# Side-chain changes in a minibinder against a HEAT repeat protein

Target, a HEAT repeat protein from Actinomycetes: MSATPPDEHEQRAAVRRADSPDWSVRAAAGRQLAAAERLDEVAEVLGRLLLDPLDTAVTQETAVALLARKDTAGLRLVLLARSRAVETWTADEISAELYGDPDWLTPDGADRMTRQLRDLAAQDDDAGVRDEARRVLARLGISR

Starting minibinder: MSHRRFSLEHLERSIDKVILALEAIEEFIEENRDRRRSRDDDERFRRLILYLIFVLENAARNFNDFREERRRRRR

Predicted starting complex, target first:
């Protein structure tokens, strides 16, 4: 079961902490915001945390938390960030979490990830998300 | 300026994924030892092998980063 969603007060505080000069505070904000009930409300902040310019630990913890949701909304944000990553270290960290998700190792987890990726590849409005979803499927040998 | 946070913890987590992948492959082999494999079974096995290759490459990258960081600190 995923983490408990923050209330509105907690969510606003976490958004402020996402701008902290301290990487550990930013990483904690990423973990908390990734649990938000309405992910669209914090999607821009989560995108910045996934692309943190100073520390890939923030990228890692935010991506892990988003993927732990097990839903299409979290997966989409990770794919979107991967499509926008400029620095090799950032891109490599996001890829490590996408391709190395332990859910790929079980039939149920792989089936869920496959369904979500196929939906995103076919239907998402963002070309970067569509392309990255196709790349994950291809890298893991999954037919269209 | 971006930078990568590296630690022995990152390397250890990379190795854990390799171990998990090997365990899943062993389980697949046992499940299919005495039965005819379908197309879906073959695709599942291929996915497990491709996953293993990826996590091995990632672990190797993390090891190289660890070695480079130690070398820089000693200079």
């Amino acid at each position: 079961m995923s983490a408990t969603p923050p209330d509105e007060h907690e969510q606003r505080a976490a958004v402020r902490r996402a701008d902290s000069p301290d990487w550990s505070v930013r990483a904690a904000a990423g973990r908390q915001l990734a649990a938000a009930e309405r992910l669209d409300e914090v999607a821009e902040v989560l995108g910045r945390l996934l692309l943190d310019p100073l520390d890939t630990a923030v990228t890692q913890e935010t991506a892990v938390a988003l993927l732990a949701r097990k839903d299409t909304a979290g997966l989409r944000l990770v794919l979107l960030a991967r499509s926008r990553a400029v620095e090799t270290w950032t891109a490599d960290e996001i890829s490590a979490e996408l391709y190395g998700d332990p859910d790929w190792l079980t039939p149920d987890g792989a089936d869920r990830m496959t369904r979500q990726l196929r939906d995103l590849a076919a239907q998402d409005d963002d070309a970067g998300v569509r392309d990255e979803a196709r790349r994950v499927l291809a890298r893991l040998g999954i037919s269209r | 300026m971006s930078h990568r946070r590296f630690s022995l913890e990152h390397l250890e987590r990379s190795i854990d994924k390799v171990i998990l992948a090997l365990e899943a492959i062993e389980e697949f082999i046992e499940e299919n030892r005495d039965r005819r494999r379908s197309r879906d079974d073959d695709e599942r096995f291929r996915r497990l092998i491709l996953y293993l290759i990826f996590v091995l490459e990632n672990a190797a990258r993390n090891f190289n980063d660890f070695r480079e960081e130690r070398r820089r600190r000693r200079r």

All structures and shifts in binding described here were computed, not measured.

## Arg5Ala + His10Met + Ala24Leu

In the starting binder, the first reference, Arg5 engaged target Trp23 and Asp55 through Ala57, His10 hydrogen-bonded to target Gln60, and Ala24 touched target Leu105. With these changes, the target was predicted to be held far more weakly. Leu24 kept its partner, but Ala5 disengaged and Met10 only grazed the surface, so lost polar contacts may have been responsible.

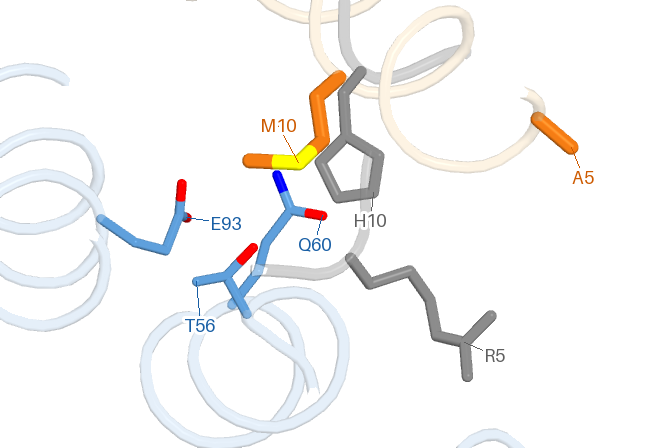
Arg5Ala and His10Met near target Thr56, Gln60 and Glu93, with old side chains gray (overlaid on the new pose), new ones orange and target residues blue. In every panel, a dashed line is a polar contact in that particular model; the text counts only contacts that most of the models share.

## His3Phe + Tyr51Trp + Glu57Val

Binder His3 hydrogen-bonded to target Leu54 and Thr56, Tyr51 nestled among target Tyr99, Gly100, Asp101, Trp104 and Leu105, and Glu57 paired with target Arg139. The reference remained much the better predicted binder. Trp51 occupied the same site but traded a backbone hydrogen bond to target Gly100 for bonds to its neighbours. Losing the hydrogen bonds of His3 and the salt bridge of Glu57 may also have hurt.

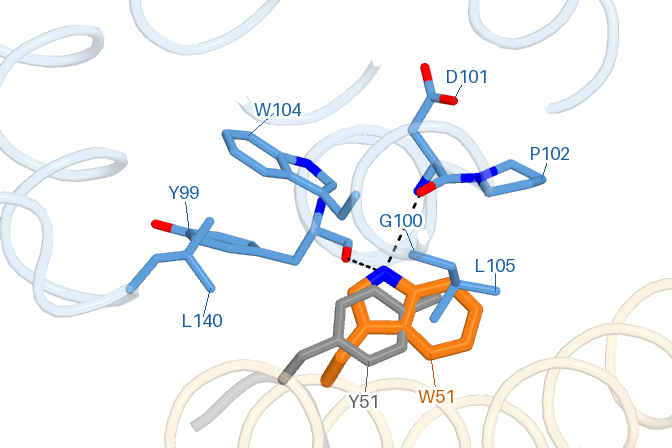
Tyr51Trp among target Tyr99, Gly100, Asp101, Trp104 and Leu105.

## Arg5His + Ala21Pro + Ala24Lys

Binder Arg5 formed a salt bridge with target Asp55, while both alanines lay by target Leu105. The mutant was expected to bind far less avidly than the reference. The pose shifted, and His5 made only a backbone hydrogen bond to target Leu54. Proline, lacking an amide hydrogen, may have disturbed the first helix.

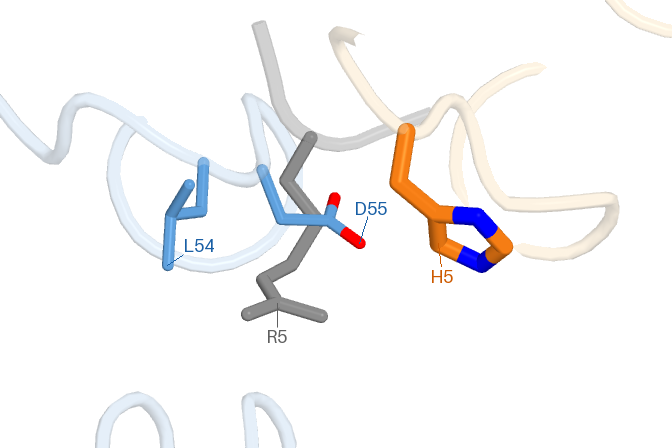
Arg5His near target Leu54 and Asp55, with the old binder overlaid on the new pose.

## Glu9Arg + Arg44His + Arg47Ile

Binder Glu9 had no lasting partner, Arg44 brushed target Pro107, and Arg47 contacted target Trp104, Ala110 and Leu140. What followed was a predicted gain in binding, and this candidate became the reference. Arg9 hydrogen-bonded to target Gln60 and formed a salt bridge with target Glu61. His44 lay along target Leu105 to Pro107, and Ile47 against target Trp104 and Ile142. Better charge matching and nonpolar packing may both have contributed.

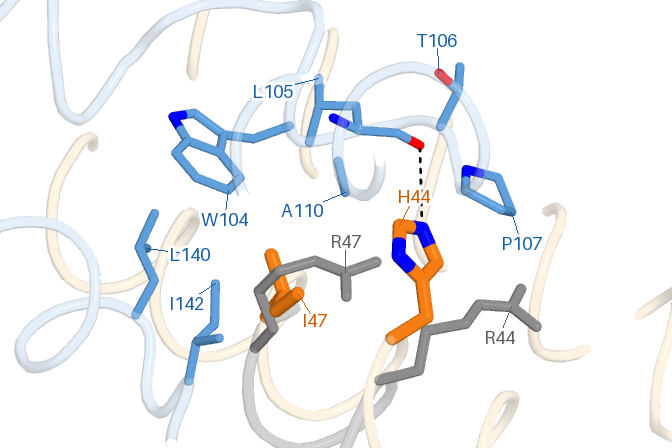
Arg47Ile and Arg44His beside target Trp104 to Pro107 and Ile142.

## Leu48Lys + Val55Ala + Glu57Asp

Binder Leu48 rested on target Leu105, while Val55 and Glu57 only skimmed target Gly100 and Arg139, respectively. Computed binding was on par with the reference, which was kept. Lys48 still met target Leu105, plausibly through its aliphatic stem, and the two shortened residues gave up only marginal contacts.

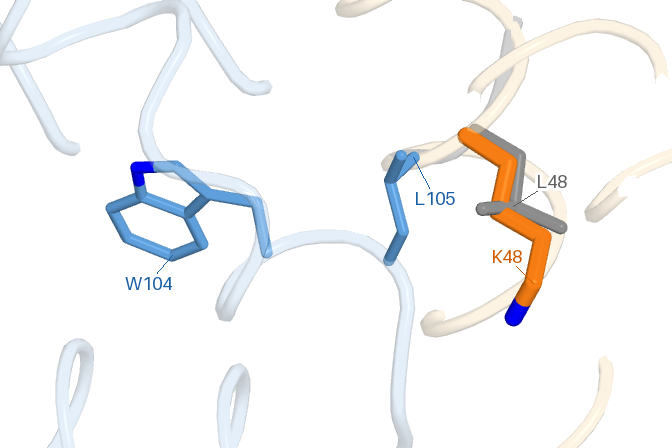
Leu48Lys beside target Trp104 and Leu105.

## Arg5Glu + Asp42Glu + Leu50Asn

Binder Arg5 contacted target Trp23, Asp55 and Thr56, Leu50 touched target Leu140, and Asp42 was free. The target was predicted to be held about equally tightly, so the changes were not adopted. Neither glutamate engaged, but binder Phe6 settled against target Trp23, Asp55 and Ala57, and Asn50 hydrogen-bonded to the backbone of target Leu140, perhaps compensating.

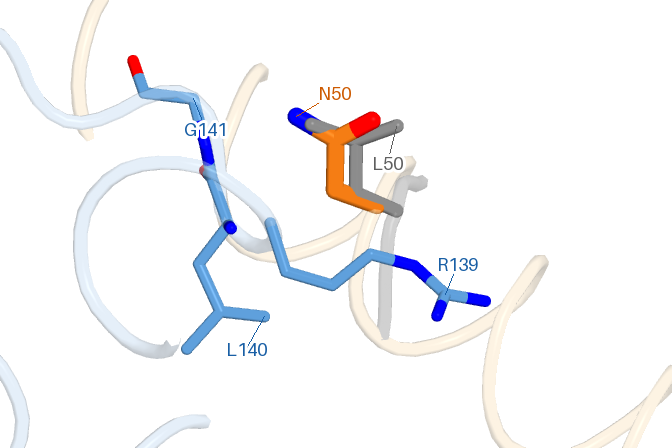
Leu50Asn beside target Arg139, Leu140 and Gly141.

## Arg9Leu + Leu50Asp + Tyr51Trp

Binder Arg9 held target Gln60 and Glu61, Leu50 met target Leu140, and Tyr51 bonded to target Gly100. The reference stayed far ahead in modelled binding. Leu9 lost both partners, Asp50 remained against the target's leucine, and Trp51 again rearranged the backbone hydrogen bonds. A lost salt bridge, a charge beside a nonpolar group and a bulkier ring were all plausible costs.

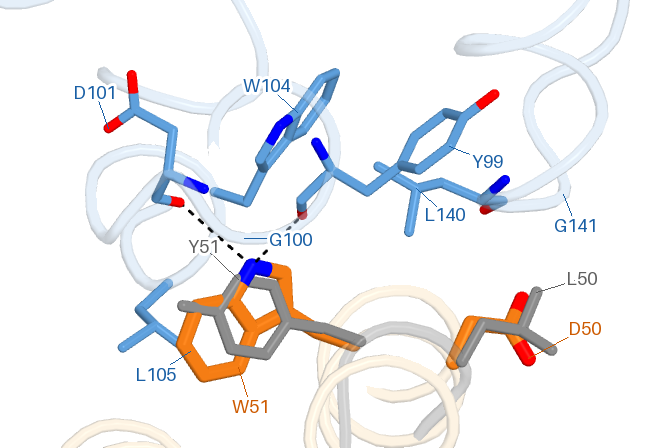
Tyr51Trp and Leu50Asp near target Tyr99 to Asp101, Trp104 and Leu140.

## Met1Phe + Arg46Gln + Leu50Lys

Binder Met1 grazed target Trp89, Arg46 lay on target Gly141, and Leu50 on target Leu140. The mutant was expected to bind much as the reference did and was set aside. Phe1 and Gln46 made only glancing contacts, while Lys50 preserved the packing, suggesting that leucine was not essential there.

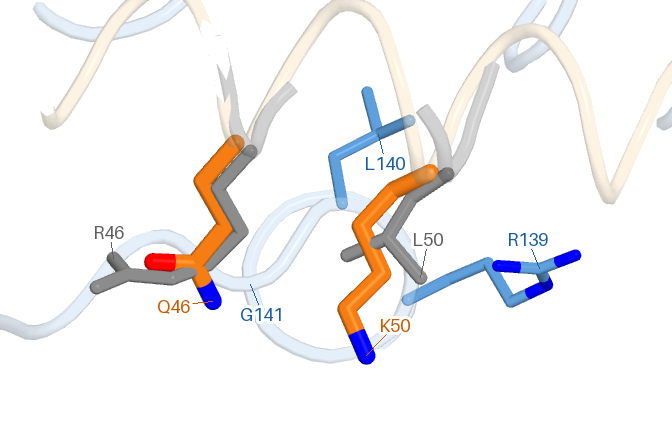
Leu50Lys and Arg46Gln beside target Arg139 to Gly141.

## Arg13Ile + Lys17Gln + Phe54Tyr

Binder Arg13 and Lys17 both formed salt bridges with target Glu97, and Phe54 sat on target Ala96 and Tyr99. The predicted result was impaired binding, and the reference stood. Tyr54 and Gln17 hydrogen-bonded to the target backbone, but both bridges vanished, as did that between binder Arg9 and target Glu61. Neutral side chains probably served this acidic surface less well.

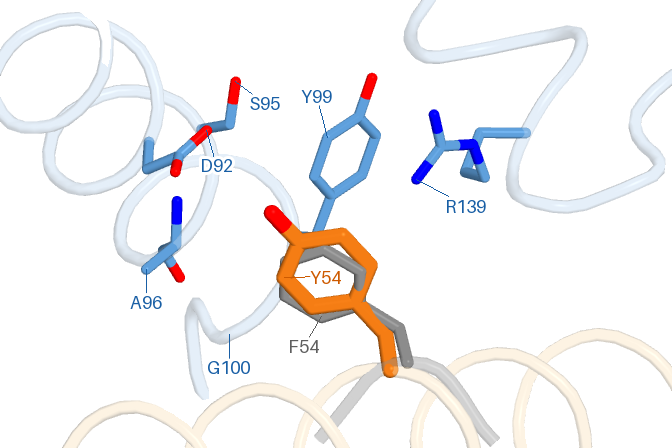
Phe54Tyr among target Ala96, Tyr99 and Arg139.

## His3Leu + Arg13Thr + Tyr51Asn

Binder His3 brushed target Leu54, Arg13 reached target Gln60 and Glu97, and Tyr51 filled the site around target Gly100. Computed binding was weaker than that of the reference. Leu3 stayed peripheral, while Thr13 and Asn51 hydrogen-bonded to target Gln60 and the target Tyr99 backbone, respectively. These bonds apparently could not replace a salt bridge and broad aromatic packing.

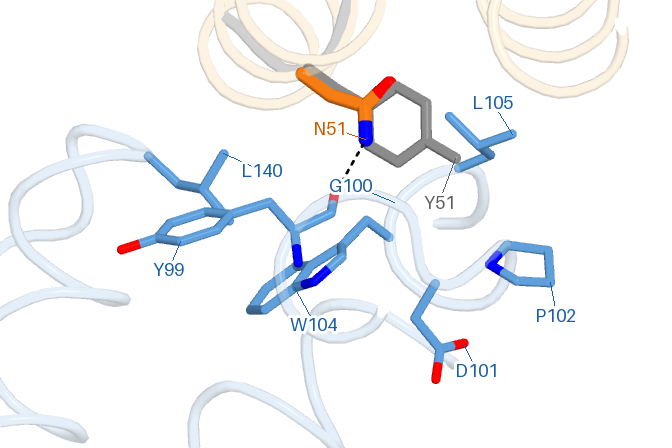
Tyr51Asn near target Tyr99, Gly100, Trp104 and Leu105.

## Arg5Asn + Leu50Tyr + Val55Ser

Binder Arg5 paired with target Asp55, Leu50 touched target Leu140, and Val55 skimmed target Gly100. The predicted hold on the target was about the same, and the reference was retained. Asn5 and Ser55 found no stable partners, while Tyr50 covered target Leu140 and Gly141. Arg5 again looked dispensable in this background.

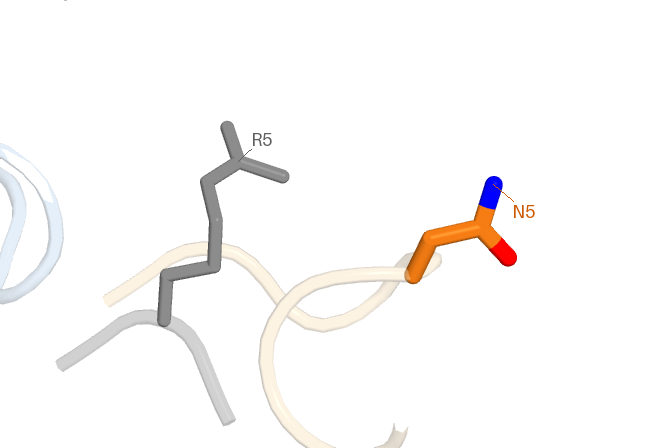
Arg5Asn, with the old binder overlaid on the new pose and no target residue near enough to draw.

## Met1Ser + His3Arg + Phe6Gln

Binder Met1 and His3 made faint contact with target Trp89 and Leu54, respectively, and Phe6 had no persistent partner. The reference was outperformed in predicted binding, and this candidate replaced it. Ser1 and Arg3 were unengaged, but Gln6 fitted against target Asp55 and Trp89 and hydrogen-bonded to both the backbone and side chain of target Thr56. Its amide, able to donate and accept, was the likeliest contributor, although it was never tested alone.

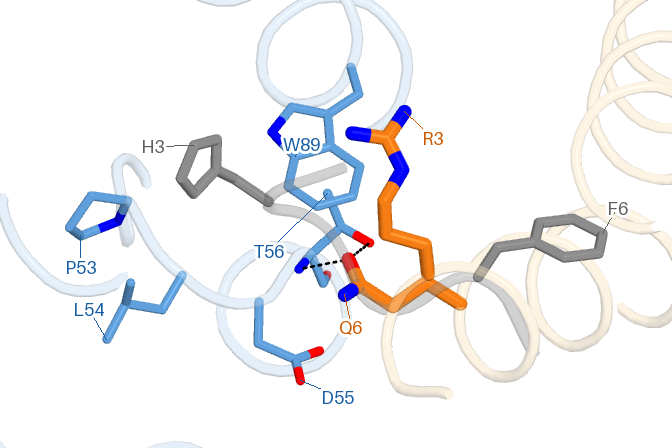
Phe6Gln and His3Arg with target Leu54, Asp55, Thr56 and Trp89.

## Leu50Asn + Phe63Ser + Arg75Gln

Binder Leu50 leaned on target Leu140, whereas Phe63 and Arg75 lay outside the interface. The mutant was expected to bind about as avidly as the reference and was not kept. Asn50 again bonded to the backbone of target Leu140, seemingly an even trade for leucine.

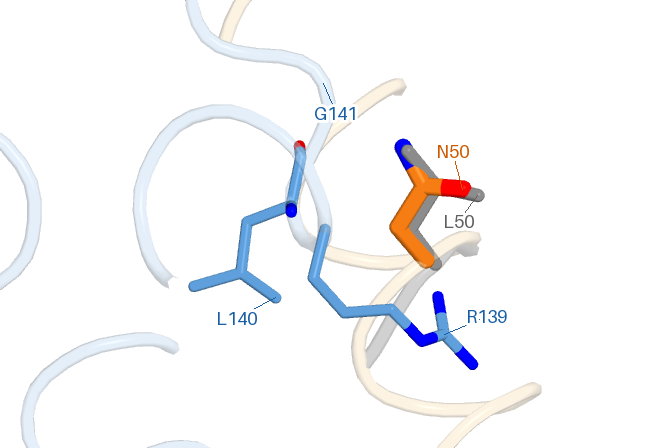
Leu50Asn against target Arg139 to Gly141.

## His10Tyr + Ile53Met + Phe54Pro

Binder His10 hydrogen-bonded to target Thr56 and Glu93, Ile53 grazed target Arg139, and Phe54 spanned target Ala96, Tyr99 and Arg139. A large predicted loss against the reference followed. Tyr10 made extensive contacts, but binder Gln6 lost its bonds to target Thr56. Met53 was unengaged, and Pro54 reached only target Tyr99. Tyrosine may have displaced the glutamine, and proline may have distorted the second helix.

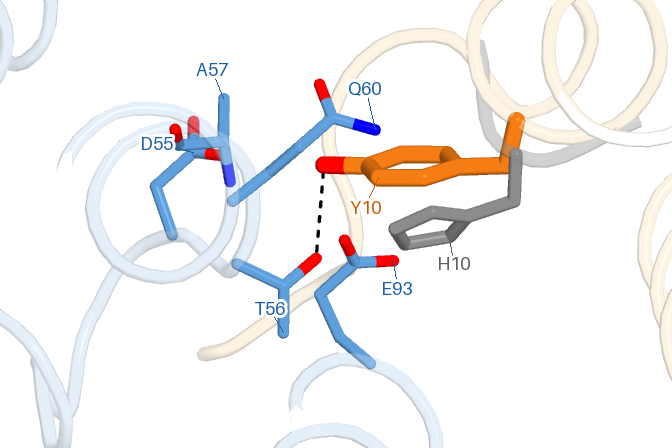
His10Tyr among target Thr56, Ala57, Gln60 and Glu93.

## Ser2His + Gln6His + Tyr51Ser

Binder Ser2 brushed target Asp55, Gln6 bonded to target Thr56, and Tyr51 lay over target Gly100 and its surroundings. Modelled binding was far weaker than that of the reference. His2 hardly engaged, His6 bonded to target Asp55 instead, and Ser51 offered only a hydrogen bond to the backbone of target Tyr99. Both ends of the interface probably suffered.

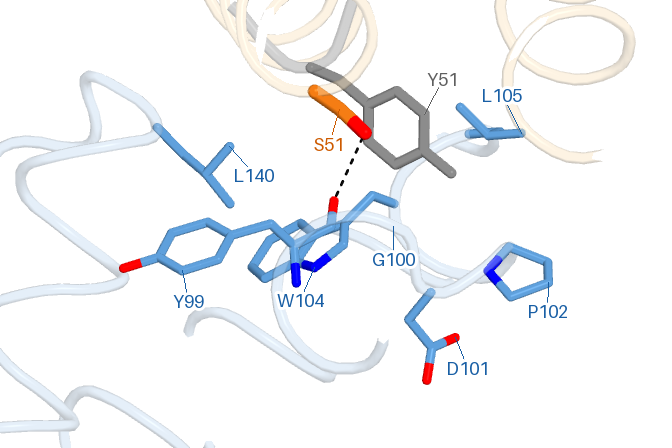
Tyr51Ser near target Tyr99, Gly100, Trp104 and Leu105.

## Ser2Thr + Arg5Glu + Leu11Val

Binder Ser2 lay near target Asp55, Arg5 contacted target Trp23 and Asp55, and Leu11 had no target partner. The target was predicted to be held about as tightly, leaving the reference in place. None of the new residues engaged, and binder Arg9 lost its salt bridge, but fresh hydrogen bonds from binder Ser1 to target Asp55 and from Gln6 to target Leu54 may have compensated.

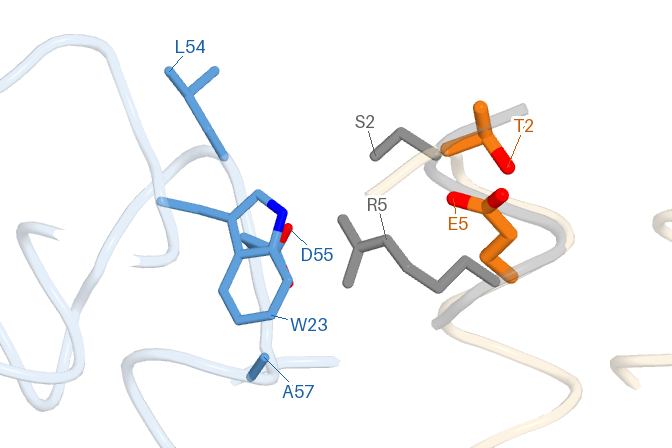
Arg5Glu and Ser2Thr near target Trp23, Leu54, Asp55 and Ala57.

## What this target wants from a binder

The best design carried Glu9Arg + Arg44His + Arg47Ile and Met1Ser + His3Arg + Phe6Gln. It was predicted to bind far better than the start, with a confidently modelled interface.

Final sequence: SSRRRQSLRHLERSIDKVILALEAIEEFIEENRDRRRSRDDDEHFRILILYLIFVLENAARNFNDFREERRRRRR

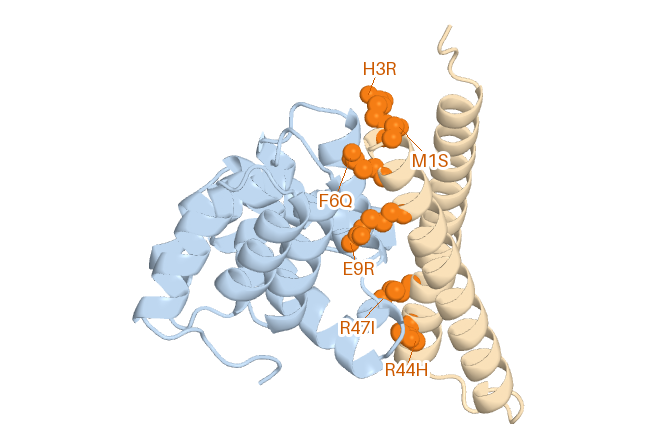
The final complex, with the target pale blue, the binder pale orange and changed side chains as orange spheres.

On the binder's first helix, the predictions favored polar and basic side chains: glutamine at 6 for target Thr56, histidine at 10 for target Thr56 and Glu93, arginine at 9 for target Glu61, and positive charges at 13 and 17 for target Glu97.

On the second helix they favored packing: histidine at 44 along target Leu105 to Pro107, isoleucine at 47 against target Trp104 and Ile142, tyrosine at 51 over target Gly100, and phenylalanine at 54 on target Ala96 and Tyr99. Binder position 50 tolerated asparagine, lysine and tyrosine, and Arg5 appeared replaceable in designs carrying Arg9.

The predictions argued against prolines within the helices, neutralizing binder positions 9, 13 and 17, and replacing Tyr51 with either tryptophan or a small polar residue. Because the changes always came in groups, each of these preferences remains an inference.